# Editing a helical minibinder against *Sulfitobacter* plastocyanin

The starting design was a 63-residue minibinder with two helices, rich in lysine and ending in a run of glutamines. Its target was plastocyanin from *Sulfitobacter*, on which it could not be placed with confidence.

Target sequence: MLSKFFLRAATTAAALTCIAGSASAETYRIIMLDYTFFPEISFVQPGDVVIFDNASGQSRDIKADDESWEVRDIGAGTEKSLTIVEGMPNKFISVVPSAGDPAADENGNIQVVGTLNFSVQN

Starting binder: SELEEFQRYMEKEMKQFFKFIKKKAKKAKSKKERKKLLAMMKEVLKNFPKQMKRFLQQQQQQQ

Backbone model:
Amino acid sequence: MLSKFFLRAATTAAALTCIAGSASAETYRIIMLDYTFFPEISFVQPGDVVIFDNASGQSRDIKADDESWEVRDIGAGTEKSLTIVEGMPNKFISVVPSAGDPAADENGNIQVVGTLNFSVQN
Amino acid sequence: SELEEFQRYMEKEMKQFFKFIKKKAKKAKSKKERKKLLAMMKEVLKNFPKQMKRFLQQQQQQQ
């Protein structure tokens, strides 16, 4: 019968829970195709784990476009993971040797770009 | 709405992926290659709800 006091207490507890609450980390895959990432845009937050699944026919490296991080030597048909941390740039690149391809740059490489779309924490 | 834009983006990505899979399936000459393509399709389907969850969380955090 004194429901207003219980409502205030429940509201206060819910507010404290929201402040102290943390989202569960997610693990999901980015598939590395010959000349694209699937998905090209991944929606992530710090603490998530991204698995780079190399479905291309050759060994691949991935690096941030500002070179602040890298995942090297992802063998053909293999995978490696990256833990998402605060401060990572939005773009990552895989440089693919493709000599003789008209789209290749002066070094015979194609740059494949992917995007991390970050959730802003609080 | 932003949910509709997200759904259109995911549909576009799925269409591109299935075009790739069809092309590879046409060229696949072994059961091993076909099994690998099926496994890849399963992983893509698992990824969609996880991406929607993250998208919705981002919308809540921006309010």

All structures and outcomes described here were computed, and none was measured in a laboratory. Each mutant was made from the parent, meaning the best design up to that point, and compared with it. Edits always refer to binder residues.

## Phenylalanine in place of Lys50, glutamine in place of Arg54

Both edits removed a positive charge from the second helix, where neither old residue could be assigned a partner. The predicted interaction with the target suffered. The mutant had no reliable placement either, so contacts could not explain the loss, and the starting design remained the parent.

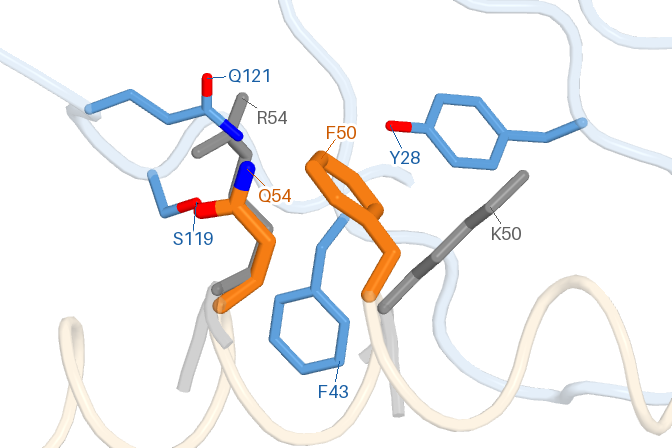
Phenylalanine and glutamine in place of Lys50 and Arg54 near target Tyr28 and Phe43, with old side chains gray, new ones orange and target residues blue. In every panel, a dashed line is a polar contact in that particular model; the discussion ignores those that don't recur across predictions.

## Lysine in place of Gln51, alanine in place of Gln57

These two glutamines of the second helix had no established contacts. After the edits, which added a charge and shortened a side chain, the binder was predicted to lose affinity relative to the parent. Its position stayed uncertain, and the edits were dropped.

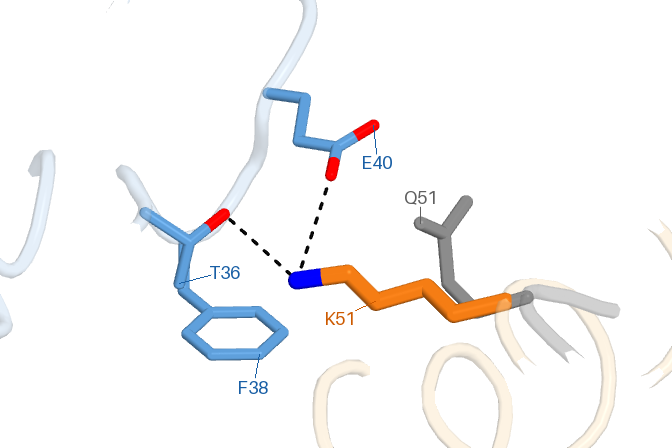
Lysine in place of Gln51, with target Thr36, Phe38 and Glu40.

## Glutamine in place of Glu13, methionine in place of Lys36

Glu13 lay in the first helix and Lys36 in the second, both without known partners. The binder bearing the two neutral replacements performed about like the parent in the prediction. Removing these charges did not settle it on the target, and the parent was kept.

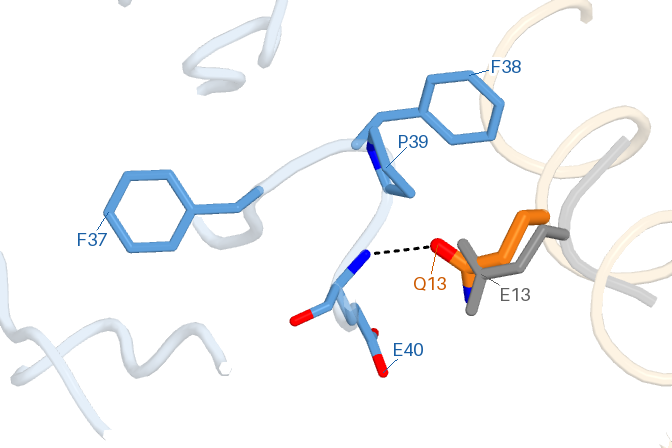
Glutamine in place of Glu13, with target Phe37, Phe38, Pro39 and Glu40.

## Tyrosine in place of Phe17, leucine in place of Lys24

Neither of these first-helix residues had a contact that could be trusted. Carrying an added ring hydroxyl and a hydrocarbon side chain instead of a charged one, the binder was impaired in predicted binding. No dependable pose emerged to show why, and the mutant was set aside.

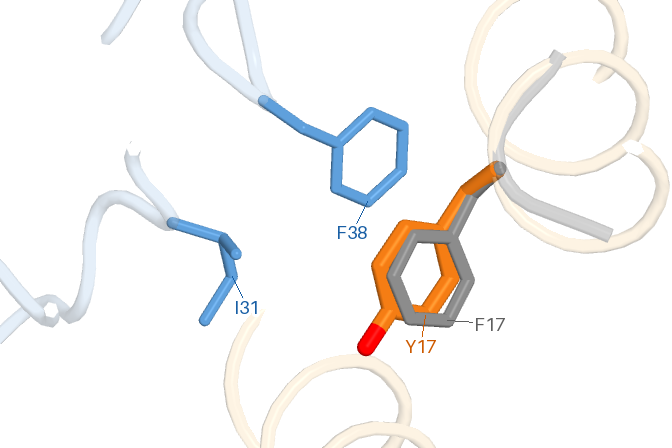
Tyrosine in place of Phe17, with target Ile31 and Phe38.

## Tryptophan in place of Tyr9, alanine in place of Lys53

What Tyr9 of the first helix and Lys53 of the second touched was unresolved. The modelled interaction was essentially unaffected by enlarging the one and trimming the other. The binder still lacked a definite site, and neither edit was carried forward.

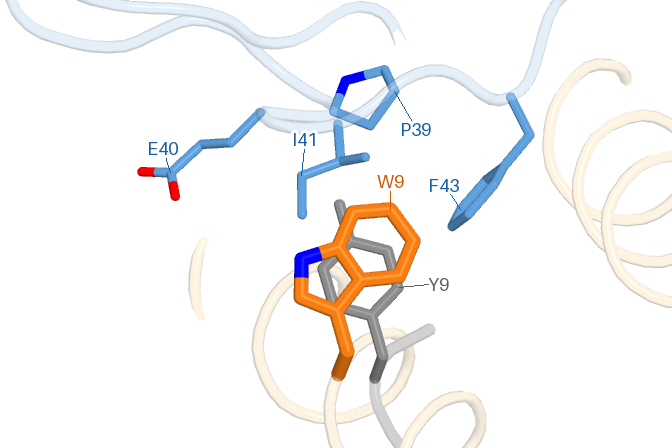
Tryptophan in place of Tyr9, with target Pro39, Glu40, Ile41 and Phe43.

## Aspartate in place of Glu13, asparagine in place of Met40

Glu13 and the second-helix Met40 had no defined partners. After these edits, a loss in affinity was expected, and the parent stood. The mutant's placement was again unreliable. Aspartate and asparagine both favor helices less than the residues they replaced, which may have contributed.

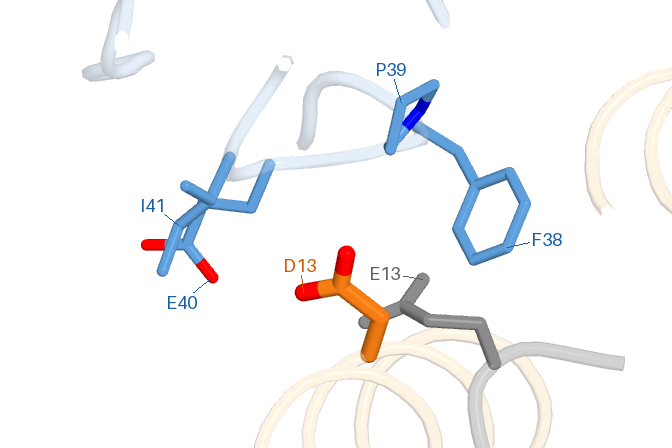
Aspartate in place of Glu13, with target Phe38, Pro39, Glu40 and Ile41.

## Tyrosine in place of Phe17, alanine in place of Lys50

Here one residue changed in each helix, neither with assignable contacts. The binder bearing these edits was predicted to underperform the parent, found no secure pose and was discarded. Tyrosine at position 17 had now accompanied two losses, as had removal of Lys50, but none of these edits had been tested alone.

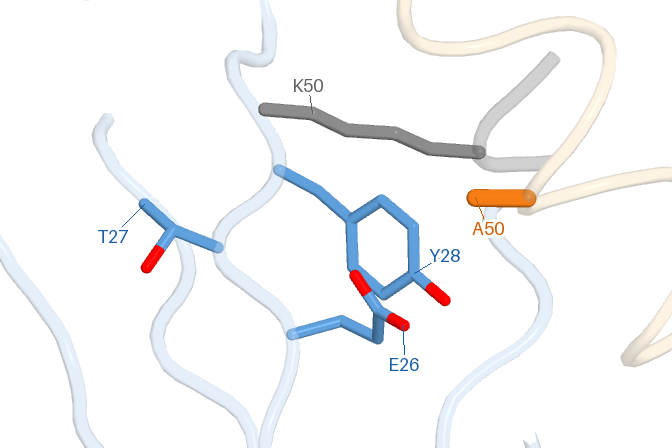
Alanine in place of Lys50, with target Glu26, Thr27 and Tyr28.

## Leucine in place of Met14, histidine in place of Lys53

The surroundings of Met14, in the first helix, were as uncertain as those of Lys53. Carrying leucine and histidine, the binder was roughly unchanged in computed binding and still could not be located on the target. The starting design continued as the parent.

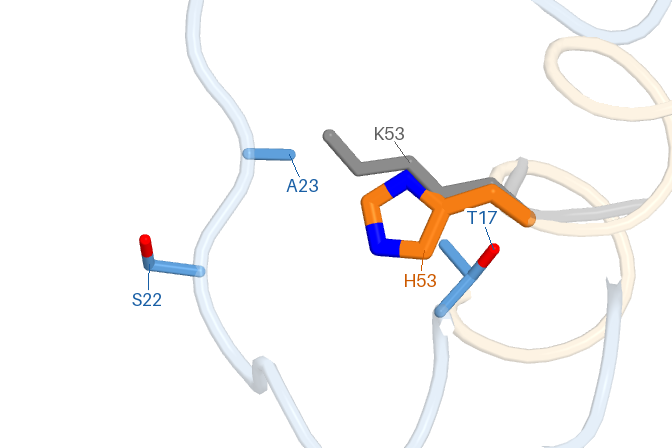
Histidine in place of Lys53, with target Thr17, Ser22 and Ala23.

## Arginine in place of Lys12, leucine in place of Gln59

Lys12 sat in the first helix and Gln59 near the end of the second, neither with an identifiable partner. The predicted interaction benefited, and this mutant became the parent.

The binder now had a pose that could be interpreted, with both helices against the target's strands and loops around Ile31, Phe38 and Phe43. Yet neither new side chain touched the target consistently, so their contacts did not explain the gain. Arginine and leucine both suit helices, and the effect may have come through the binder's own fold.

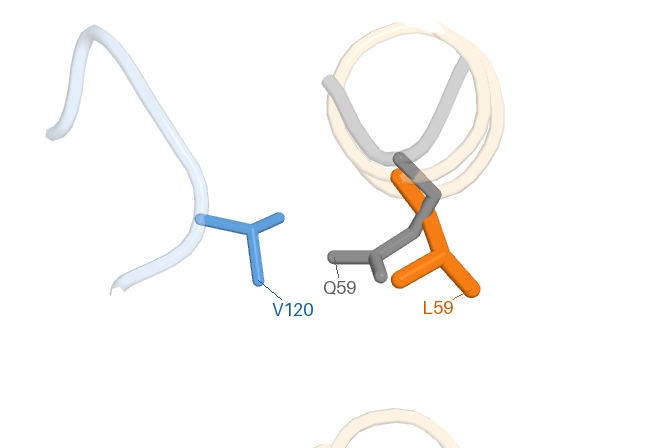
Leucine in place of Gln59, with target Val120.

## Tryptophan in place of Phe6, leucine in place of Phe17

In the new parent's first helix, Phe6 rested on target Phe43, and Phe17 lay against target Ile31 and Phe38. After the edits, the binder showed a predicted loss in affinity and could no longer be placed reliably. Tryptophan may have been too bulky, or leucine too small to cover the hydrophobic patch. Both phenylalanines were retained.

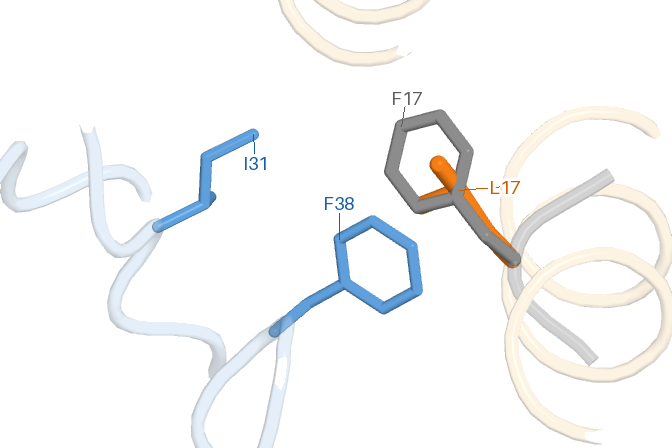
Leucine in place of Phe17, with target Ile31 and Phe38.

## Isoleucine in place of Tyr9, lysine in place of Phe48

Binder Tyr9 hydrogen-bonded to the backbone of target Glu40 and Ile41 and leaned on Ile41, whereas binder Phe48 had no persistent contact. The binder bearing these edits underperformed the parent in the model and was not kept. Its pose became uncertain. Isoleucine has no hydroxyl with which to bond to that backbone, a plausible cost, although the lysine may also have mattered.

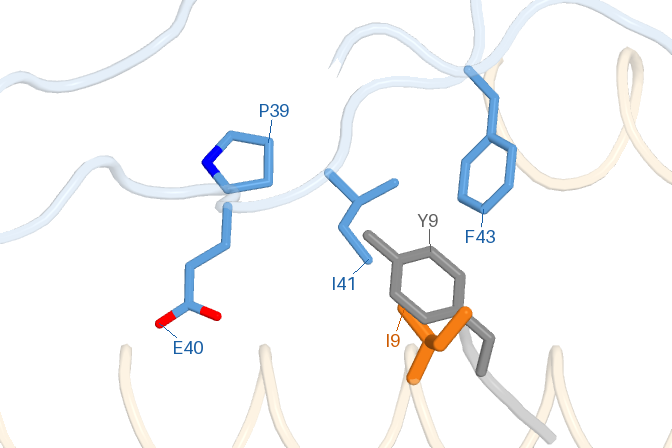
Isoleucine in place of Tyr9, with target Pro39, Glu40, Ile41 and Phe43.

## Asparagine in place of Lys53, tryptophan in place of Gln58

Binder Lys53 formed a salt bridge with target Glu26. Binder Gln58 touched target Phe43 and Ser119 and hydrogen-bonded to the backbone of target Val44 and Asn117. Carrying these edits, the binder was predicted to be impaired in binding, and the parent was retained.

No well-defined pose survived. Asparagine could not form the salt bridge, and a large indole was unlikely to reproduce the glutamine's bonds. Earlier replacements of Lys53 had appeared harmless, though only in a binder without a settled site.

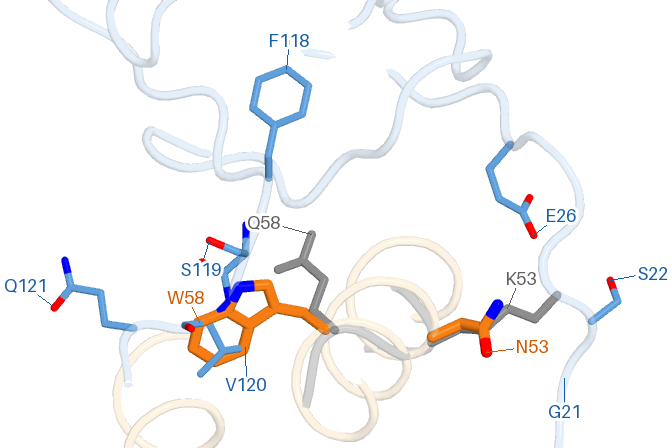
Asparagine and tryptophan in place of Lys53 and Gln58, with target Glu26, Phe118, Ser119 and Val120.

## Leucine in place of Met41, asparagine in place of Phe48

Neither of these second-helix residues was in steady contact with the target. The computed interaction was about the same after the edits. The pose shifted, but the new side chains also made no lasting contact, which probably explained the tolerance. The parent was not replaced.

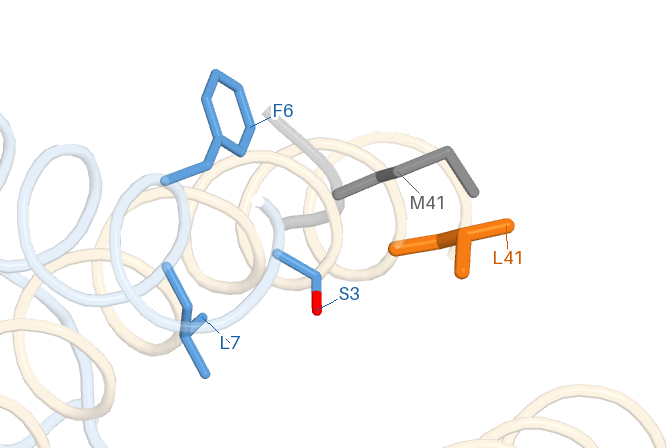
Leucine in place of Met41, with target Ser3, Phe6 and Leu7.

## Leucine in place of Phe17, tryptophan in place of Gln57

Binder Phe17 covered target Ile31 and Phe38, while binder Gln57 only grazed target Ser22, Ala23 and Gln45. After these edits, affinity was predicted to fall, and the mutant was abandoned. Its placement became doubtful, as in the earlier mutant with leucine at position 17. That repetition suggested a need for the aromatic ring, without clearing the tryptophan.

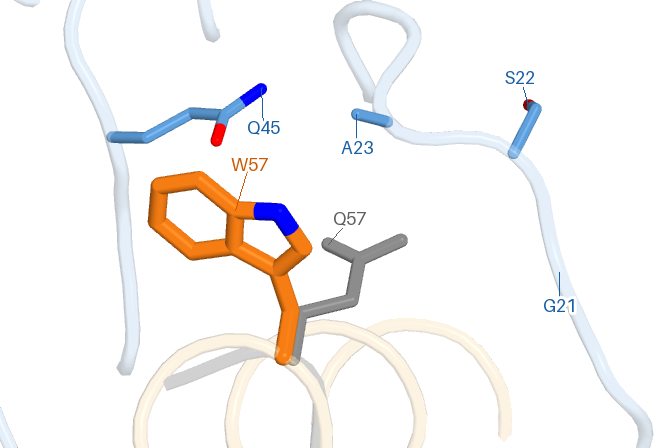
Tryptophan in place of Gln57, with target Ser22, Ala23 and Gln45.

## Leucine in place of Met40, asparagine in place of Gln51

Binder Met40 nestled against target Ile31 and Ala55. Binder Gln51 lay on target Ser42 and Phe43 and hydrogen-bonded to the latter's backbone. The binder bearing these conservative edits was predicted to underperform the parent, which was kept. The mutant had no trustworthy pose. Each replacement had a shorter reach and may have fallen short of the old partners.

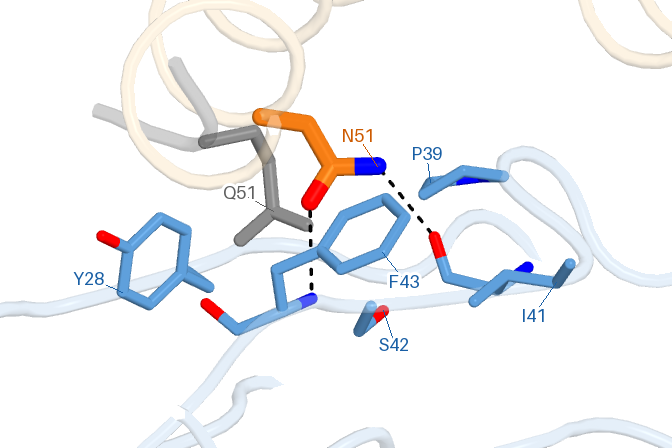
Asparagine in place of Gln51, with target Pro39, Ile41, Ser42 and Phe43.

## Asparagine in place of Glu13, glycine in place of Val44

Binder Glu13 and Val44 both pressed on target Phe38 from their respective helices, and Glu13 lay close to the like charge of target Glu40. Carrying asparagine and glycine, the binder was greatly improved in predicted binding and became the parent.

The pose shifted. Asn13 hydrogen-bonded to the backbone of target Phe37 and Glu40 and rested against Phe38 and Glu40, while Gly44 only brushed target Ile31 and Phe38. Binder Arg12 gained a salt bridge with target Glu40, Tyr9 packed against the same residue, and Met14 reached target Phe38. Binder Gln51 lost its contacts with target Ser42 and the Phe43 backbone, and binder Glu43 stopped packing against target Arg29.

Relief of the repulsion probably helped, and glycine may have made room for the target loop. Neutrality alone seemed insufficient, since glutamine at position 13 had brought no gain in the starting design. The contributions of the two edits could not be separated.

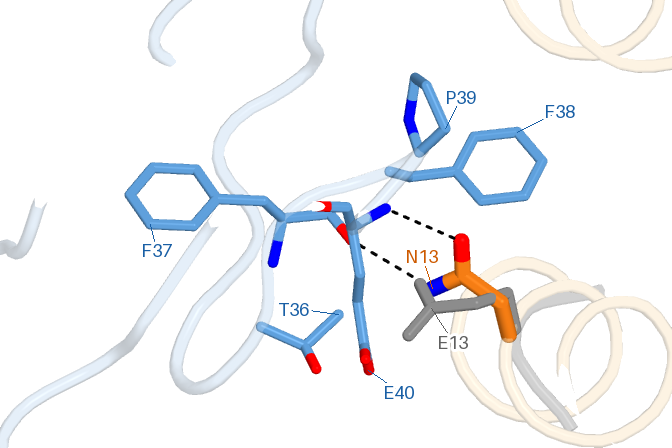
Asparagine in place of Glu13, with target Phe37, Phe38, Pro39 and Glu40.

## Leucine in place of Phe17, lysine in place of Glu43

Binder Phe17 now spanned target Ile31, Leu33 and Phe38, and binder Glu43 formed a salt bridge with target Arg29. The predicted interaction suffered severely, and the parent stood.

Leu17 kept only target Phe38. Lys43 found a salt bridge with target Asp53 but placed its positive charge beside Arg29. The pose moved, and Asn13 lost its bond to the target Phe37 backbone. New hydrogen bonds from binder Gln16 and Gln51 evidently did not offset the reduced hydrophobic cover and the charge repulsion.

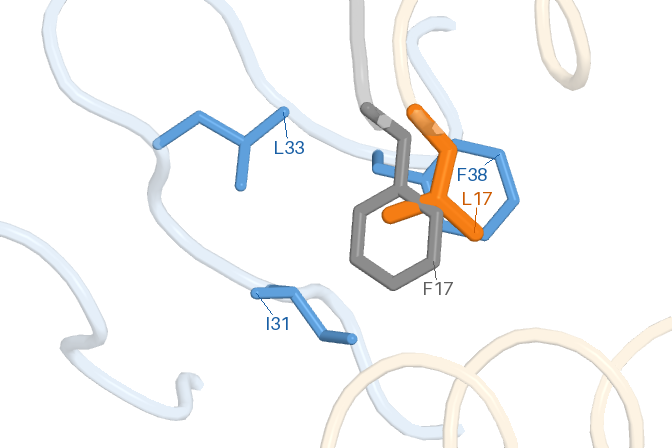
Leucine in place of Phe17, with target Ile31, Leu33 and Phe38.

## Lysine in place of Glu43, threonine in place of Asn47

Binder Glu43 paired with target Arg29, and Asn47, a turn further along, bonded to the backbone of target Phe38 and touched Pro39. After the edits, a large loss in affinity was predicted, and both were dropped.

Lys43 again lay against the like charge of Arg29, and Thr47 kept the proline contact without the hydrogen bond. Binder Gln51 traded its backbone bond from target Ile41 to Phe43, and binder Arg54 lost its salt bridge with target Glu26. The charge reversal was common to both large losses, making it the likeliest main cause.

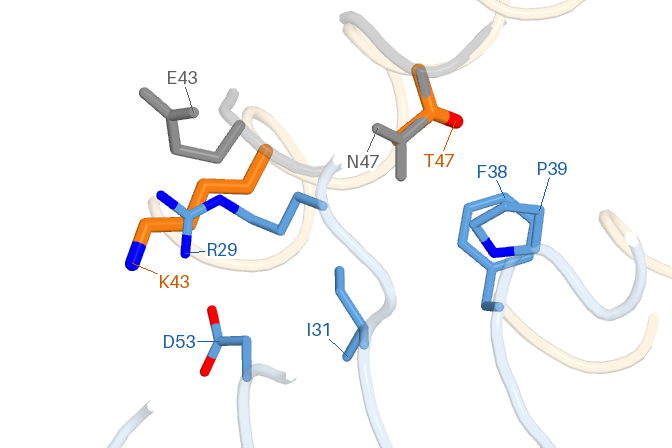
Lysine and threonine in place of Glu43 and Asn47, with target Arg29, Phe38, Pro39 and Asp53.

## Tryptophan in place of Phe20, threonine in place of Asn47

Binder Phe20, in the first helix, lay on target Leu33, Asp34 and Ala55, while Asn47 held the target Phe38 backbone. The binder bearing these edits underperformed the parent in the prediction and was not adopted.

Trp20 kept target Leu33 and Ala55 and hydrogen-bonded to Asp34, but Thr47 again lacked the backbone bond. As the pose shifted, the salt bridge to target Asp34 passed from binder Lys23 to Lys24, and binder Arg54 parted from target Glu26. Both threonine mutants thus lost the same hydrogen bond, a plausible shared cost, though the larger ring may have contributed here.

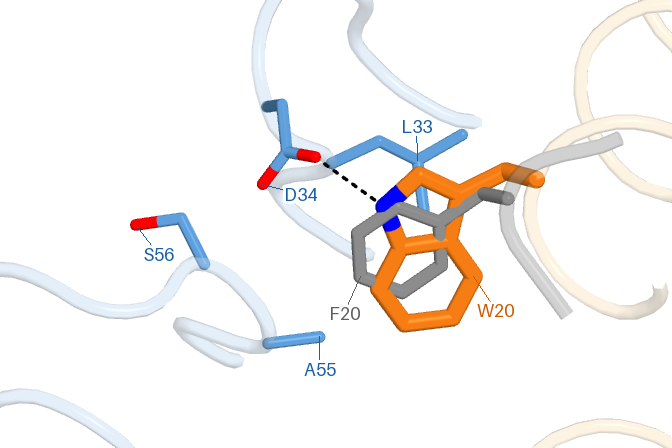
Tryptophan in place of Phe20, with target Leu33, Asp34 and Ala55.

## The final design

The best design carried arginine in place of Lys12, asparagine in place of Glu13, glycine in place of Val44 and leucine in place of Gln59. It was predicted to bind far better than the starting design, and its interface was modelled with confidence.

Final binder: SELEEFQRYMERNMKQFFKFIKKKAKKAKSKKERKKLLAMMKEGLKNFPKQMKRFLQQLQQQQ

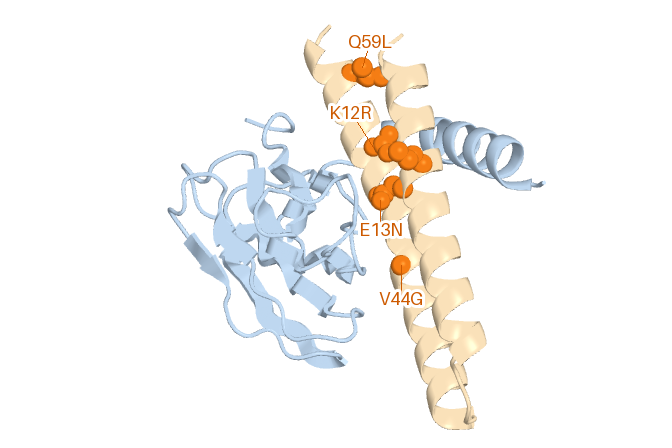
The final complex, with the target pale blue, the binder pale orange and the side chains that differ from the start as orange spheres.

## What this target wants from a binder

The predictions favored hydrophobic cover over target Ile31, Leu33, Phe38 and Ala55, supplied by binder Met14, Phe17, Phe20 and Met40. Binder Phe6 and Phe55 covered target Phe43, while Phe48, Met52 and Leu56 lay along the target's N-terminal helix.

They also favored polar side chains able to reach the backbone from target Phe37 to Ile41: tyrosine at binder position 9, asparagine at 13 and 47, and glutamine at 51. Glutamine at 58 bonded to target Asn117 and Ser119, and glycine suited position 44, at least alongside Asn13. Charges were complementary, with binder Arg12 opposite target Glu40, Lys23 opposite Asp34, Glu43 opposite Arg29 and Arg54 opposite Glu26.

The predictions disfavored a positive charge facing target Arg29 most strongly. They also argued against an acid beside target Glu40, against replacing binder Phe17, and against shortening or removing the side chains that bonded to the target backbone. Because edits came in pairs, each preference remained an inference.